# Varying a nanobody against a Streptosporangium recombinase

The target is a recombinase family protein from Streptosporangium.

Target sequence: MTSPSELLDTSPTRAIGYMCIAADTDPVEIAQLREGISAYAAGKGLHLLDVLIDTSGAGTSAFAELIEALREQDASVVIVPAITHLARFPGLQQALIGLLKDARALVMEIVPQVIPLQHDGGQL

Starting nanobody, numbered sequentially rather than by an antibody scheme: QVQLQESGGGLVQPGGSLRLSCAASGTLISLNLMGWYRQAPGKERELVASIFSLGNTNYAESVEGRFTISRDNVKNTLYLQMNSLKPEDTAMYYCRDRSLGSWGQGTQVTVSS

Here is the predicted structure of the unmutated complex.
């Protein structure tokens, strides 16, 4: 199979936005989050294909949709408003980041996680 | 309140054509990843075709070259043009807003002589 990258493509890297919101979230807030993701993608030179939204609070079914959408378009970046949109707990966050890495996608956060001071503290 | 209403299904002979429609309200399909799915009796629902908000499309291998997904952003309506229909295309067809996870009620397509 010939991947898009084998032809020295000058097109921007493809991205998909992902967010988890409560089912009763105000449509204005949803629009603002979408706009934030779009502005972030533009500022990073990314081609934003779509934004997927999980309203279940668990995120598991929408995460499967994210994996499939990434594969359909060979997208390699997932943009989230904050890492908590991926999962509530750091262990699960790292597990899901690992699954995305296996699918050749990296997570970019608009609002980076603040990590307690440690020797090698970092942000995603 | 997102609502998706499919129409255009029916009984058709092998080799025939149908055009399915999905009228949407409560959402703008131009902003969302949209898809058509189908479910044959006793089988799991499968993705048939998708269209991304910027217009990129994908198709299941079994329908590529025969089916075309499209949309009319003014009418807020998603379409599936199905040509060269085969008996194995017999299924209930569903419209889905994949960005929000919403499903339509489905429209039956039956390909039989």
């Amino acid at each position: 199979m010939t991947s898009p990258s084998e032809l020295l493509d000058t097109s921007p890297t493809r991205a998909i936005g992902y967010m988890c919101i409560a089912a009763d979230t105000d449509p204005v807030e949803i629009a603002q989050l979408r706009e934030g993701i779009s502005a972030y993608a533009a500022g990073k030179g990314l081609h934003l294909l779509d934004v997927l939204i999980d309203t279940s609070g668990a995120g598991t079914s929408a995460f499967a949709e994210l994996i499939e959408a990434l594969r359909e378009q060979d997208a390699s970046v997932v943009i989230v408003p904050a890492i908590t949109h991926l999962a509530r707990f750091p262990g699960l966050q790292q597990a899901l980041i690992g699954l995305l890495k296996d699918a050749r996608a990296l997570v970019m956060e608009i609002v980076p996680q603040v990590i307690p001071l440690q020797h090698d503290g970092g942000q995603l | 309140q997102v609502q998706l209403q499919e129409s255009g299904g029916g009984l058709v002979q092998p080799g025939g054509s149908l055009r399915l429609s999905c009228a949407a309200s409560g959402t703008l399909i131009s902003l969302n990843l949209m898809g058509w799915y189908r479910q044959a009796p006793g089988k799991e629902r499968e993705l048939v075709a998708s269209i991304f908000s910027l217009g990129n499309t994908n198709y299941a291998e079994s329908v590529e070259g025969r089916f075309t997904i499209s949309r009319d952003n003014v009418k807020n309506t998603l379409y599936l043009q199905m040509n060269s229909l085969k008996p194995e295309d017999t299924a209930m067809y569903y419209c889905r807003d994949r960005s929000l996870g919403s499903w339509g009620q489905g429209t039956q397509v039956t390909v039989s002589s």

Every structure and outcome here is a computed prediction, and none has been confirmed by experiment.

## 1. S53R

Q: The binder's S53, in CDR2, hydrogen-bonds to the backbone of target L49 and, through its own backbone, to target D50. After S53R, how well is this nanobody expected to bind?

A: Probably less well than before, so the starting design remains the template, the design on which the next replacement is made. No reliable binding arrangement emerges. Arginine might attract the acidic D50, but it may be too long for a position so near the target's backbone.

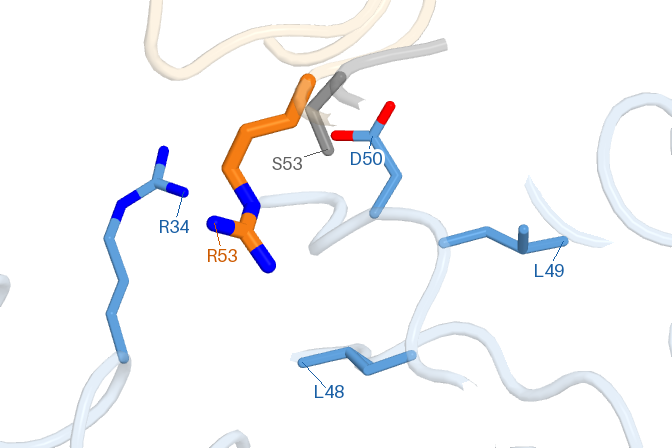
S53R beside target R34, L48, L49 and D50, with the old side chain in gray, the new one in orange and target residues in blue. Dashes in these pictures mark polar contacts in a single prediction; the text goes by what most predictions agree on, which may be fewer bonds.

## 2. L54F

Q: The binder's L54, also in CDR2, rests against L48 in a target loop. Compared with the template, does the L54F variant have better predicted binding?

A: Yes, predicted binding improves greatly, and L54F enters the template. F54 lies against both L48 and L49 of the target, and its backbone hydrogen-bonds to that of L49. The broad ring probably covers these nonpolar side chains more fully and helps the two backbones align.

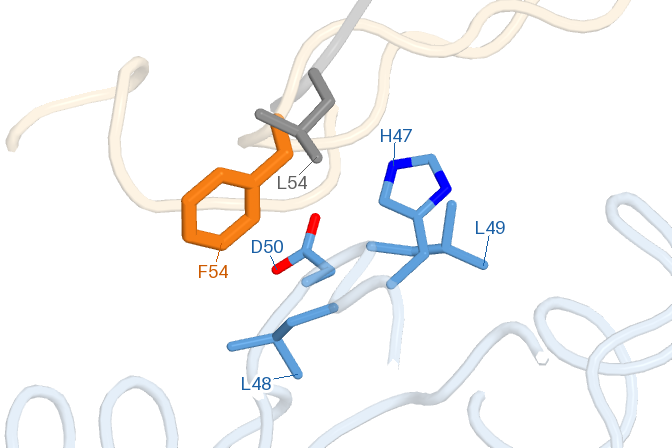
L54F with target H47, L48, L49 and D50.

## 3. F52L

Q: The binder's F52, in CDR2, sits between target L49 and the helix residues A69, E72 and Q73. Would F52L hurt the binder's grip?

A: Yes, it is predicted to weaken binding sharply, and the template keeps F52. The variant cannot be placed on the target with confidence. Leucine is still hydrophobic, but it may lack the reach and flat face needed to span loop and helix.

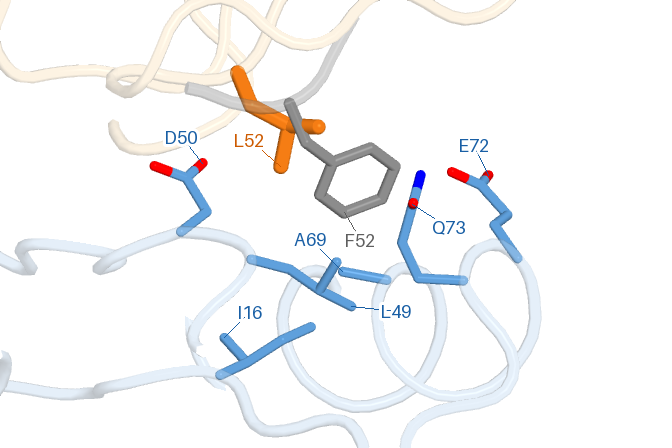
F52L among target L49, A69, E72 and Q73.

## 4. L33T

Q: In CDR1, the binder's L33 leans on L52 in a target strand, while its backbone hydrogen-bonds to target D50. How well should the nanobody bind after L33T?

A: Far less well, according to the prediction, so L33 stays. The new contacts are uncertain. Threonine is shorter, more polar and branched near the backbone, so it probably makes a poor partner for the target's leucine.

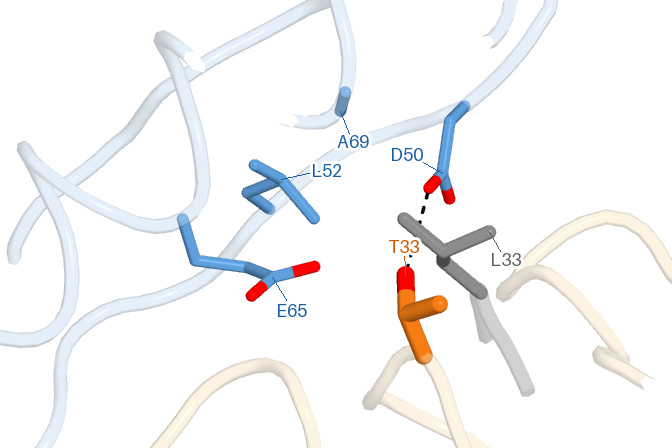
L33T near target D50, L52, E65 and A69.

## 5. N32Y

Q: The binder's N32, in CDR1, forms a hydrogen bond with R34 on a target helix. Does N32Y improve on the template?

A: No, predicted binding declines steeply, and the template is unchanged. The modelled complex is too doubtful to show what tyrosine touches. One possibility is that this spot suits the size and shape of a compact amide and cannot house a large ring.

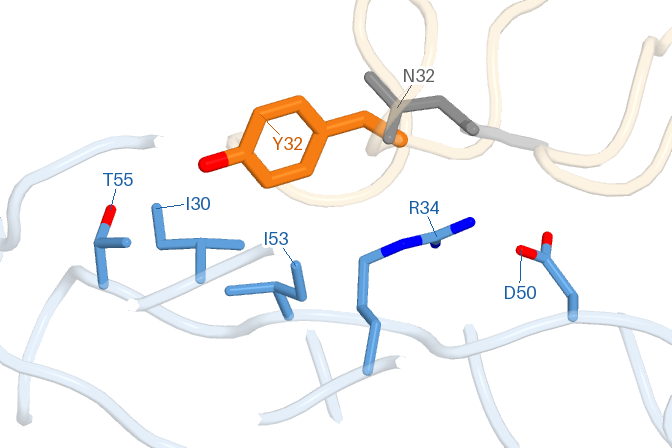
N32Y with target I30, R34, D50 and I53.

## 6. L33K

Q: The binder's L33 has its side chain on target L52 and its backbone bonded to target D50. Would L33K loosen the nanobody's hold?

A: Yes, the computed binding is much weaker, and leucine is retained. No dependable binding mode appears. Although the target has acidic residues nearby, lysine probably brings a charge to a patch that is better covered by a nonpolar side chain.

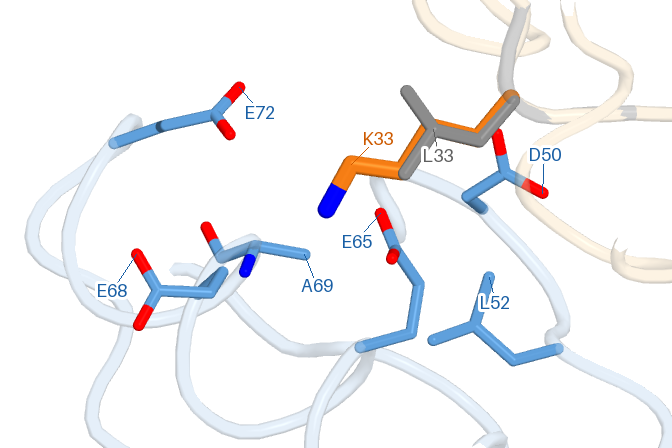
L33K laid onto the template's pose, near target D50, L52, E65, E68 and E72.

## 7. L33Y

Q: L33Y puts an aromatic ring in place of the binder leucine that meets target L52 and D50. How well is this variant expected to bind?

A: Probably far less well than the template, which keeps L33. Where the variant would sit is unclear. With threonine, lysine and tyrosine all faring badly, the position seems to need both leucine's nonpolar character and its moderate size.

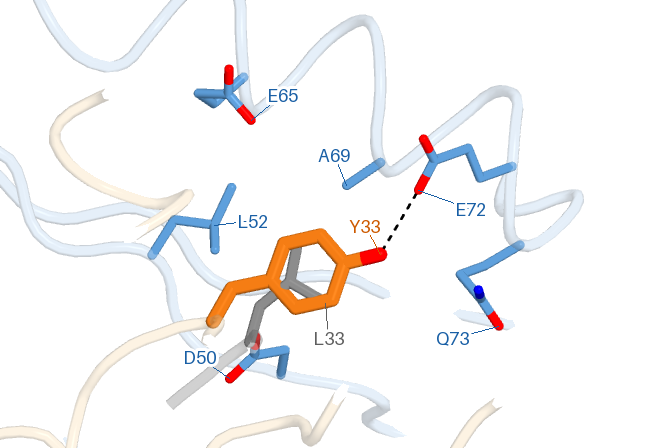
L33Y beside target D50, L52, E65, A69 and E72.

## 8. L100A

Q: The binder's L100, in CDR3, lies against I53 in a target strand. Set beside the template, does L100A bind better in the prediction?

A: Yes, predicted binding improves, and L100A is carried forward. A100 has no consistent contact with the target, and the hydrogen bond from binder N32 to target R34 also disappears. The contacts do not explain the gain, though a smaller side chain might let CDR3 settle more comfortably.

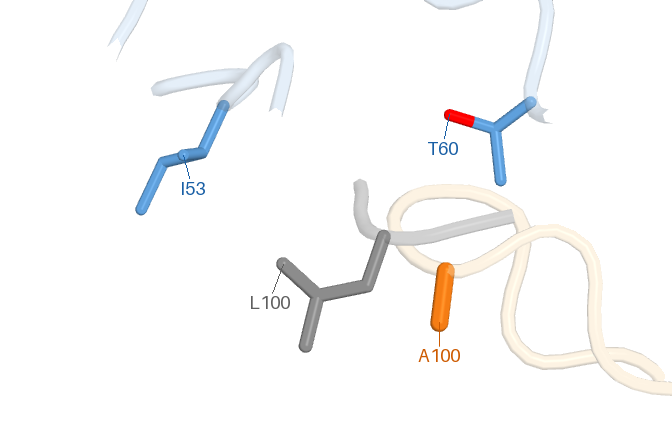
L100A with target I53 and T60.

## 9. N32S

Q: In the new template, the binder's N32 only grazes target R34 and D50. Would N32S hurt binding?

A: Yes, it is predicted to weaken binding greatly, so N32 stays. Serine just brushes D50, and there are losses elsewhere. Binder L31 loses its backbone hydrogen bond to target R34, binder F52 leaves target E72, and the backbones of binder S53 and target L49 no longer pair. Given the tyrosine result too, asparagine may be shaping CDR1 and so helping to seat the whole binder.

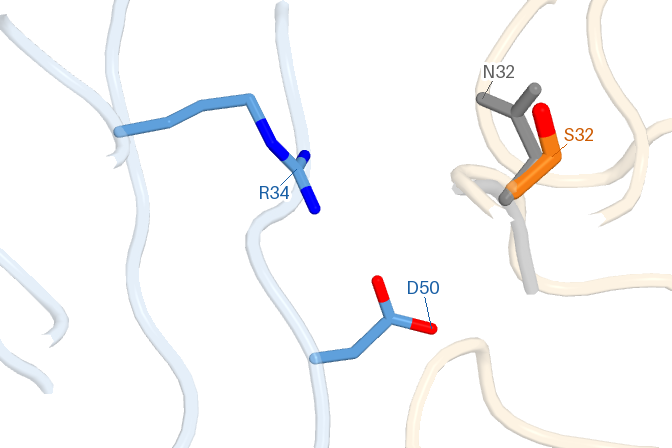
N32S beside target R34 and D50.

## 10. F54L

Q: The binder's F54 now covers target L48, L49 and D50 and shares a backbone hydrogen bond with L49. After F54L, which restores the starting residue, how well should the nanobody bind?

A: Much less well, by prediction, and the template keeps F54. The variant finds no convincing position on the target. The ring's advantage over leucine therefore holds with A100 present, probably because it covers more of the target loop.

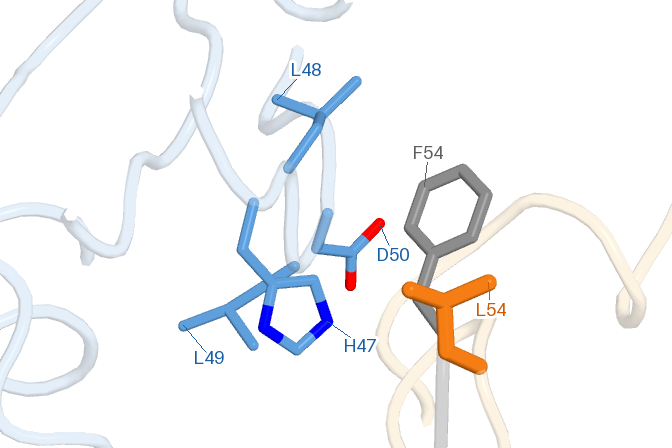
F54L near target H47, L48, L49 and D50.

## 11. S50G

Q: The binder's S50, in CDR2, hydrogen-bonds to E72 on a target helix. Is the S50G variant an improvement on the template?

A: No, modelled binding falls a long way, so S50 is kept. The variant's contacts cannot be read reliably. Glycine has no hydroxyl to offer the glutamate and also makes the backbone more flexible, and either change could account for the loss.

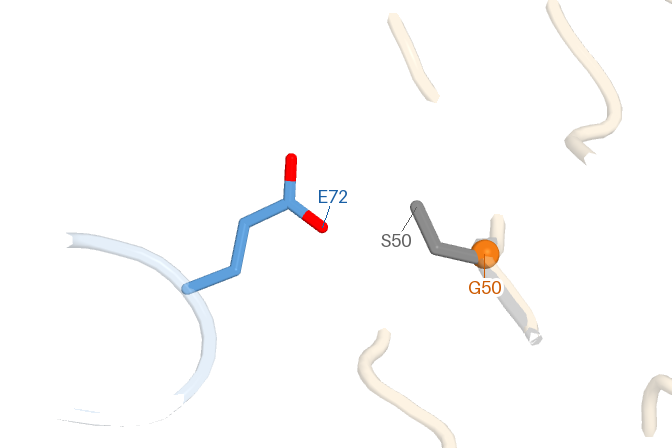
S50G laid onto the template's pose, with target E72.

## 12. S99Y

Q: The binder's S99, in CDR3, makes only glancing contact with target L52 and I53. Would S99Y weaken the binder's grip?

A: Yes, the prediction is for far weaker binding, and the template retains S99. No trustworthy complex results. Tyrosine could in principle cover those nonpolar residues, but a light contact need not mean spare room, and the ring may crowd the interface or distort CDR3.

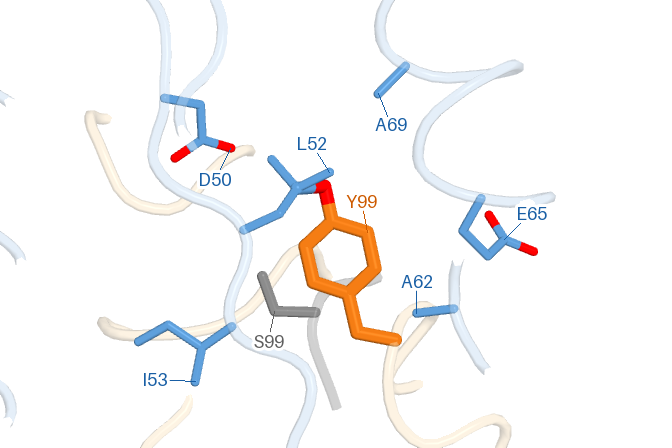
S99Y among target L52, I53, A62 and E65.

## 13. N56D

Q: The binder's N56, in CDR2, touches target L49 and Q73 and hydrogen-bonds to the latter. After N56D, how well is the nanobody expected to bind?

A: Probably better than before, and N56D joins the template. D56 stays against target L49 but trades Q73 for target H47, which it touches and hydrogen-bonds to. Elsewhere, the binder's framework residue L47 meets target E72, while the backbone pairing of binder S53 with target L49 is lost.

Aspartate is nearly the same size as asparagine, and its negative charge makes it a strong acceptor for a histidine's hydrogen bond. That new partnership is a plausible source of the gain.

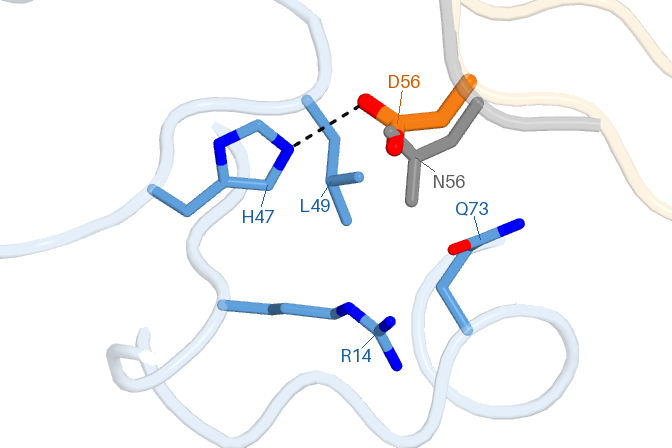
N56D with target R14, H47, L49 and Q73.

## 14. F52N

Q: The binder's F52 still contacts target L49, A69, E72 and Q73. Compared with the template, does F52N improve predicted binding?

A: No, predicted binding drops heavily, and F52 remains. The variant's placement is unresolved. An amide could hydrogen-bond to E72 or Q73, but it is small and polar, and probably cannot replace the ring's cover of L49 and A69.

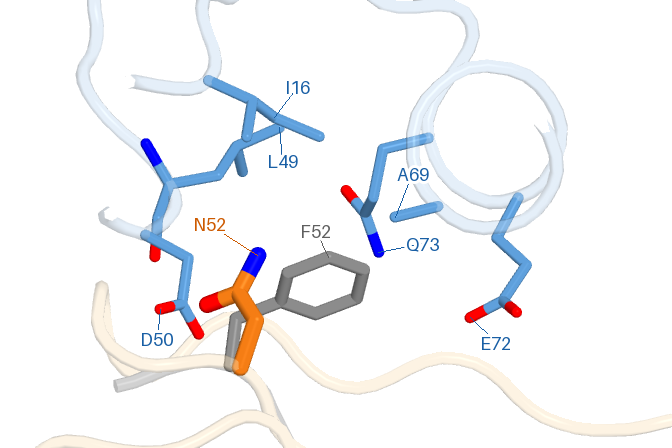
F52N laid onto the template's pose, among target L49, A69, E72 and Q73.

## 15. F52L

Q: The binder's F52, lying against target L49, A69, E72 and Q73, is changed to leucine on a template that now carries A100 and D56. Would F52L hurt binding here?

A: Yes, binding is again expected to be far weaker, with no credible arrangement on the target, and the template stands. Since neither a polar nor a nonpolar smaller residue serves, the size and shape of the ring appear to matter.

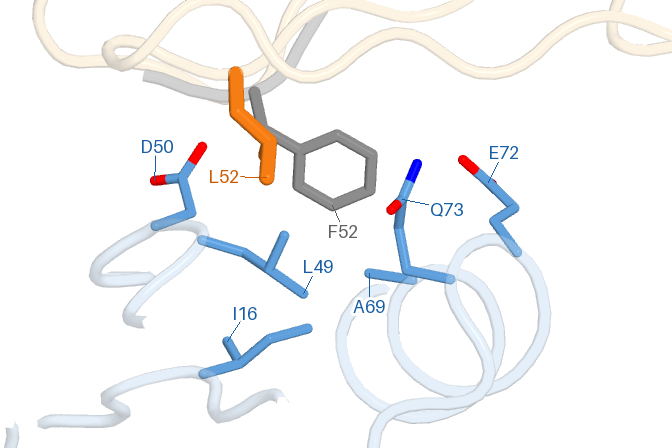
F52L laid onto the template's pose, near target I16, L49, A69, E72 and Q73.

## 16. F54H

Q: The binder's F54 lies along target L48, L49 and D50, with its backbone bonded to that of L49. How well should the nanobody bind after F54H?

A: Far less well in the prediction, so F54 is kept. Histidine's contacts cannot be assigned with confidence. Its ring is smaller and more polar, and together with the leucine result this suggests that the target loop favors a large, hydrophobic aromatic face.

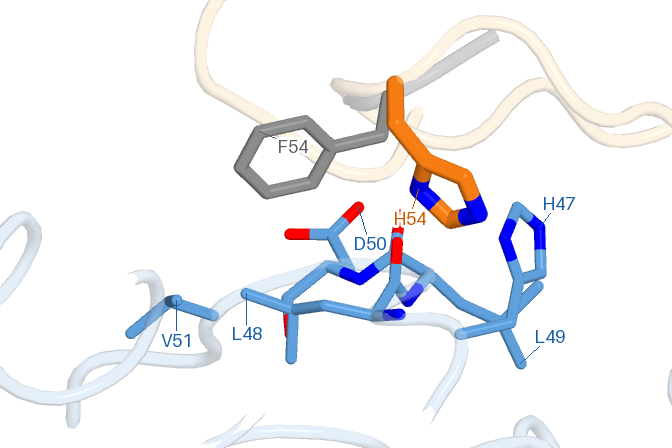
F54H beside target H47, L48, L49, D50 and V51.

## 17. L31D

Q: The binder's L31, in CDR1, hydrogen-bonds through its backbone to target R34. Does the L31D variant outdo the template?

A: No, predicted binding is on a par, and the template keeps L31. D31 makes the same backbone hydrogen bond, and no salt bridge appears despite the opposite charges. A contact made by the backbone probably depends little on which side chain this position carries.

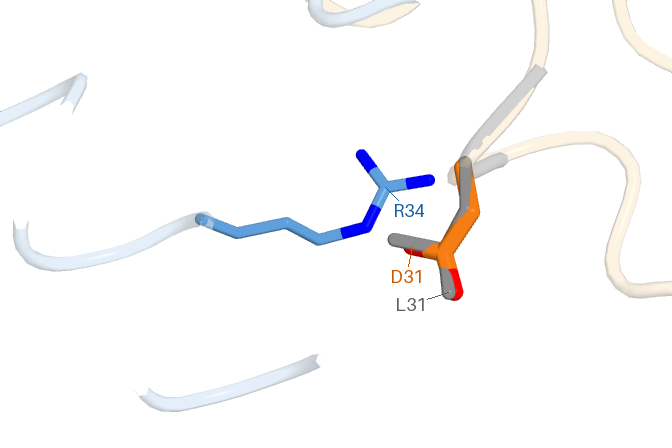
L31D with target R34.

## 18. L31F

Q: The binder's L31 meets target R34 by way of that backbone hydrogen bond. Would L31F hurt the nanobody's hold?

A: No, binding is predicted to hold steady, and the template stays as it is. F31 rests against R34, and the hydrogen bond is no longer seen. Aromatic rings often lie favorably against arginine, so one contact may roughly make up for the other.

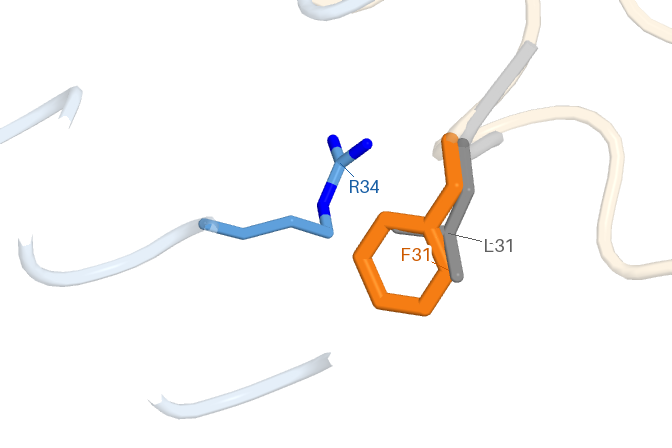
L31F beside target R34.

## The resulting design and what the target wants

The best design carries L54F, N56D and L100A, and it is predicted to bind far better than the starting nanobody.

Final sequence: QVQLQESGGGLVQPGGSLRLSCAASGTLISLNLMGWYRQAPGKERELVASIFSFGDTNYAESVEGRFTISRDNVKNTLYLQMNSLKPEDTAMYYCRDRSAGSWGQGTQVTVSS

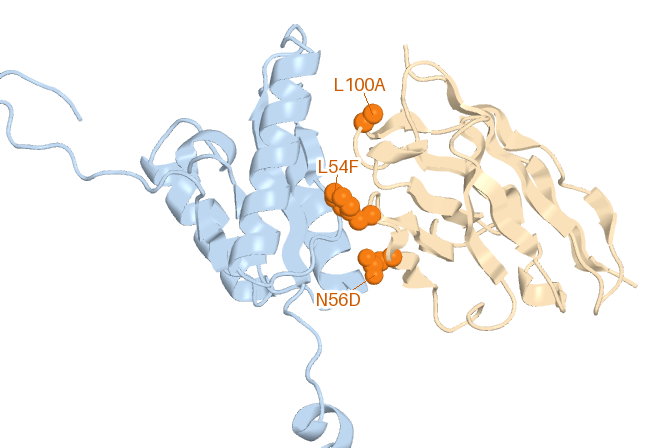
The whole final complex, with the target in pale blue, the binder in pale orange and the side chains changed by L54F, N56D and L100A as orange spheres.

The predictions favor a binder whose CDR2 spans the target's H47 to D50 loop and the helix bearing A69, E72 and Q73. Phenylalanine is preferred at binder positions 52 and 54, the first bridging loop and helix and the second covering the loop's leucines. Around these rings, small polar binder residues supply hydrogen bonds: S50 to target E72, S53 to target D50, and D56 to target H47.

In CDR1, the predictions favor leucine at position 33, against target L52, and asparagine at 32, even though it has little direct contact. Position 31 accepts leucine, aspartate or phenylalanine about equally. In CDR3, alanine is preferred to leucine at 100. The binder's R96 forms a salt bridge with target E65, and its R98 with target E65 and E72, although no variant tests how much these arginines contribute.

The changes to avoid in the binder, on these predictions, are smaller or more polar residues at 52 and 54, glycine at 50, arginine at 53, tyrosine at 99, serine or tyrosine at 32, and polar, charged or bulky substitutes for L33.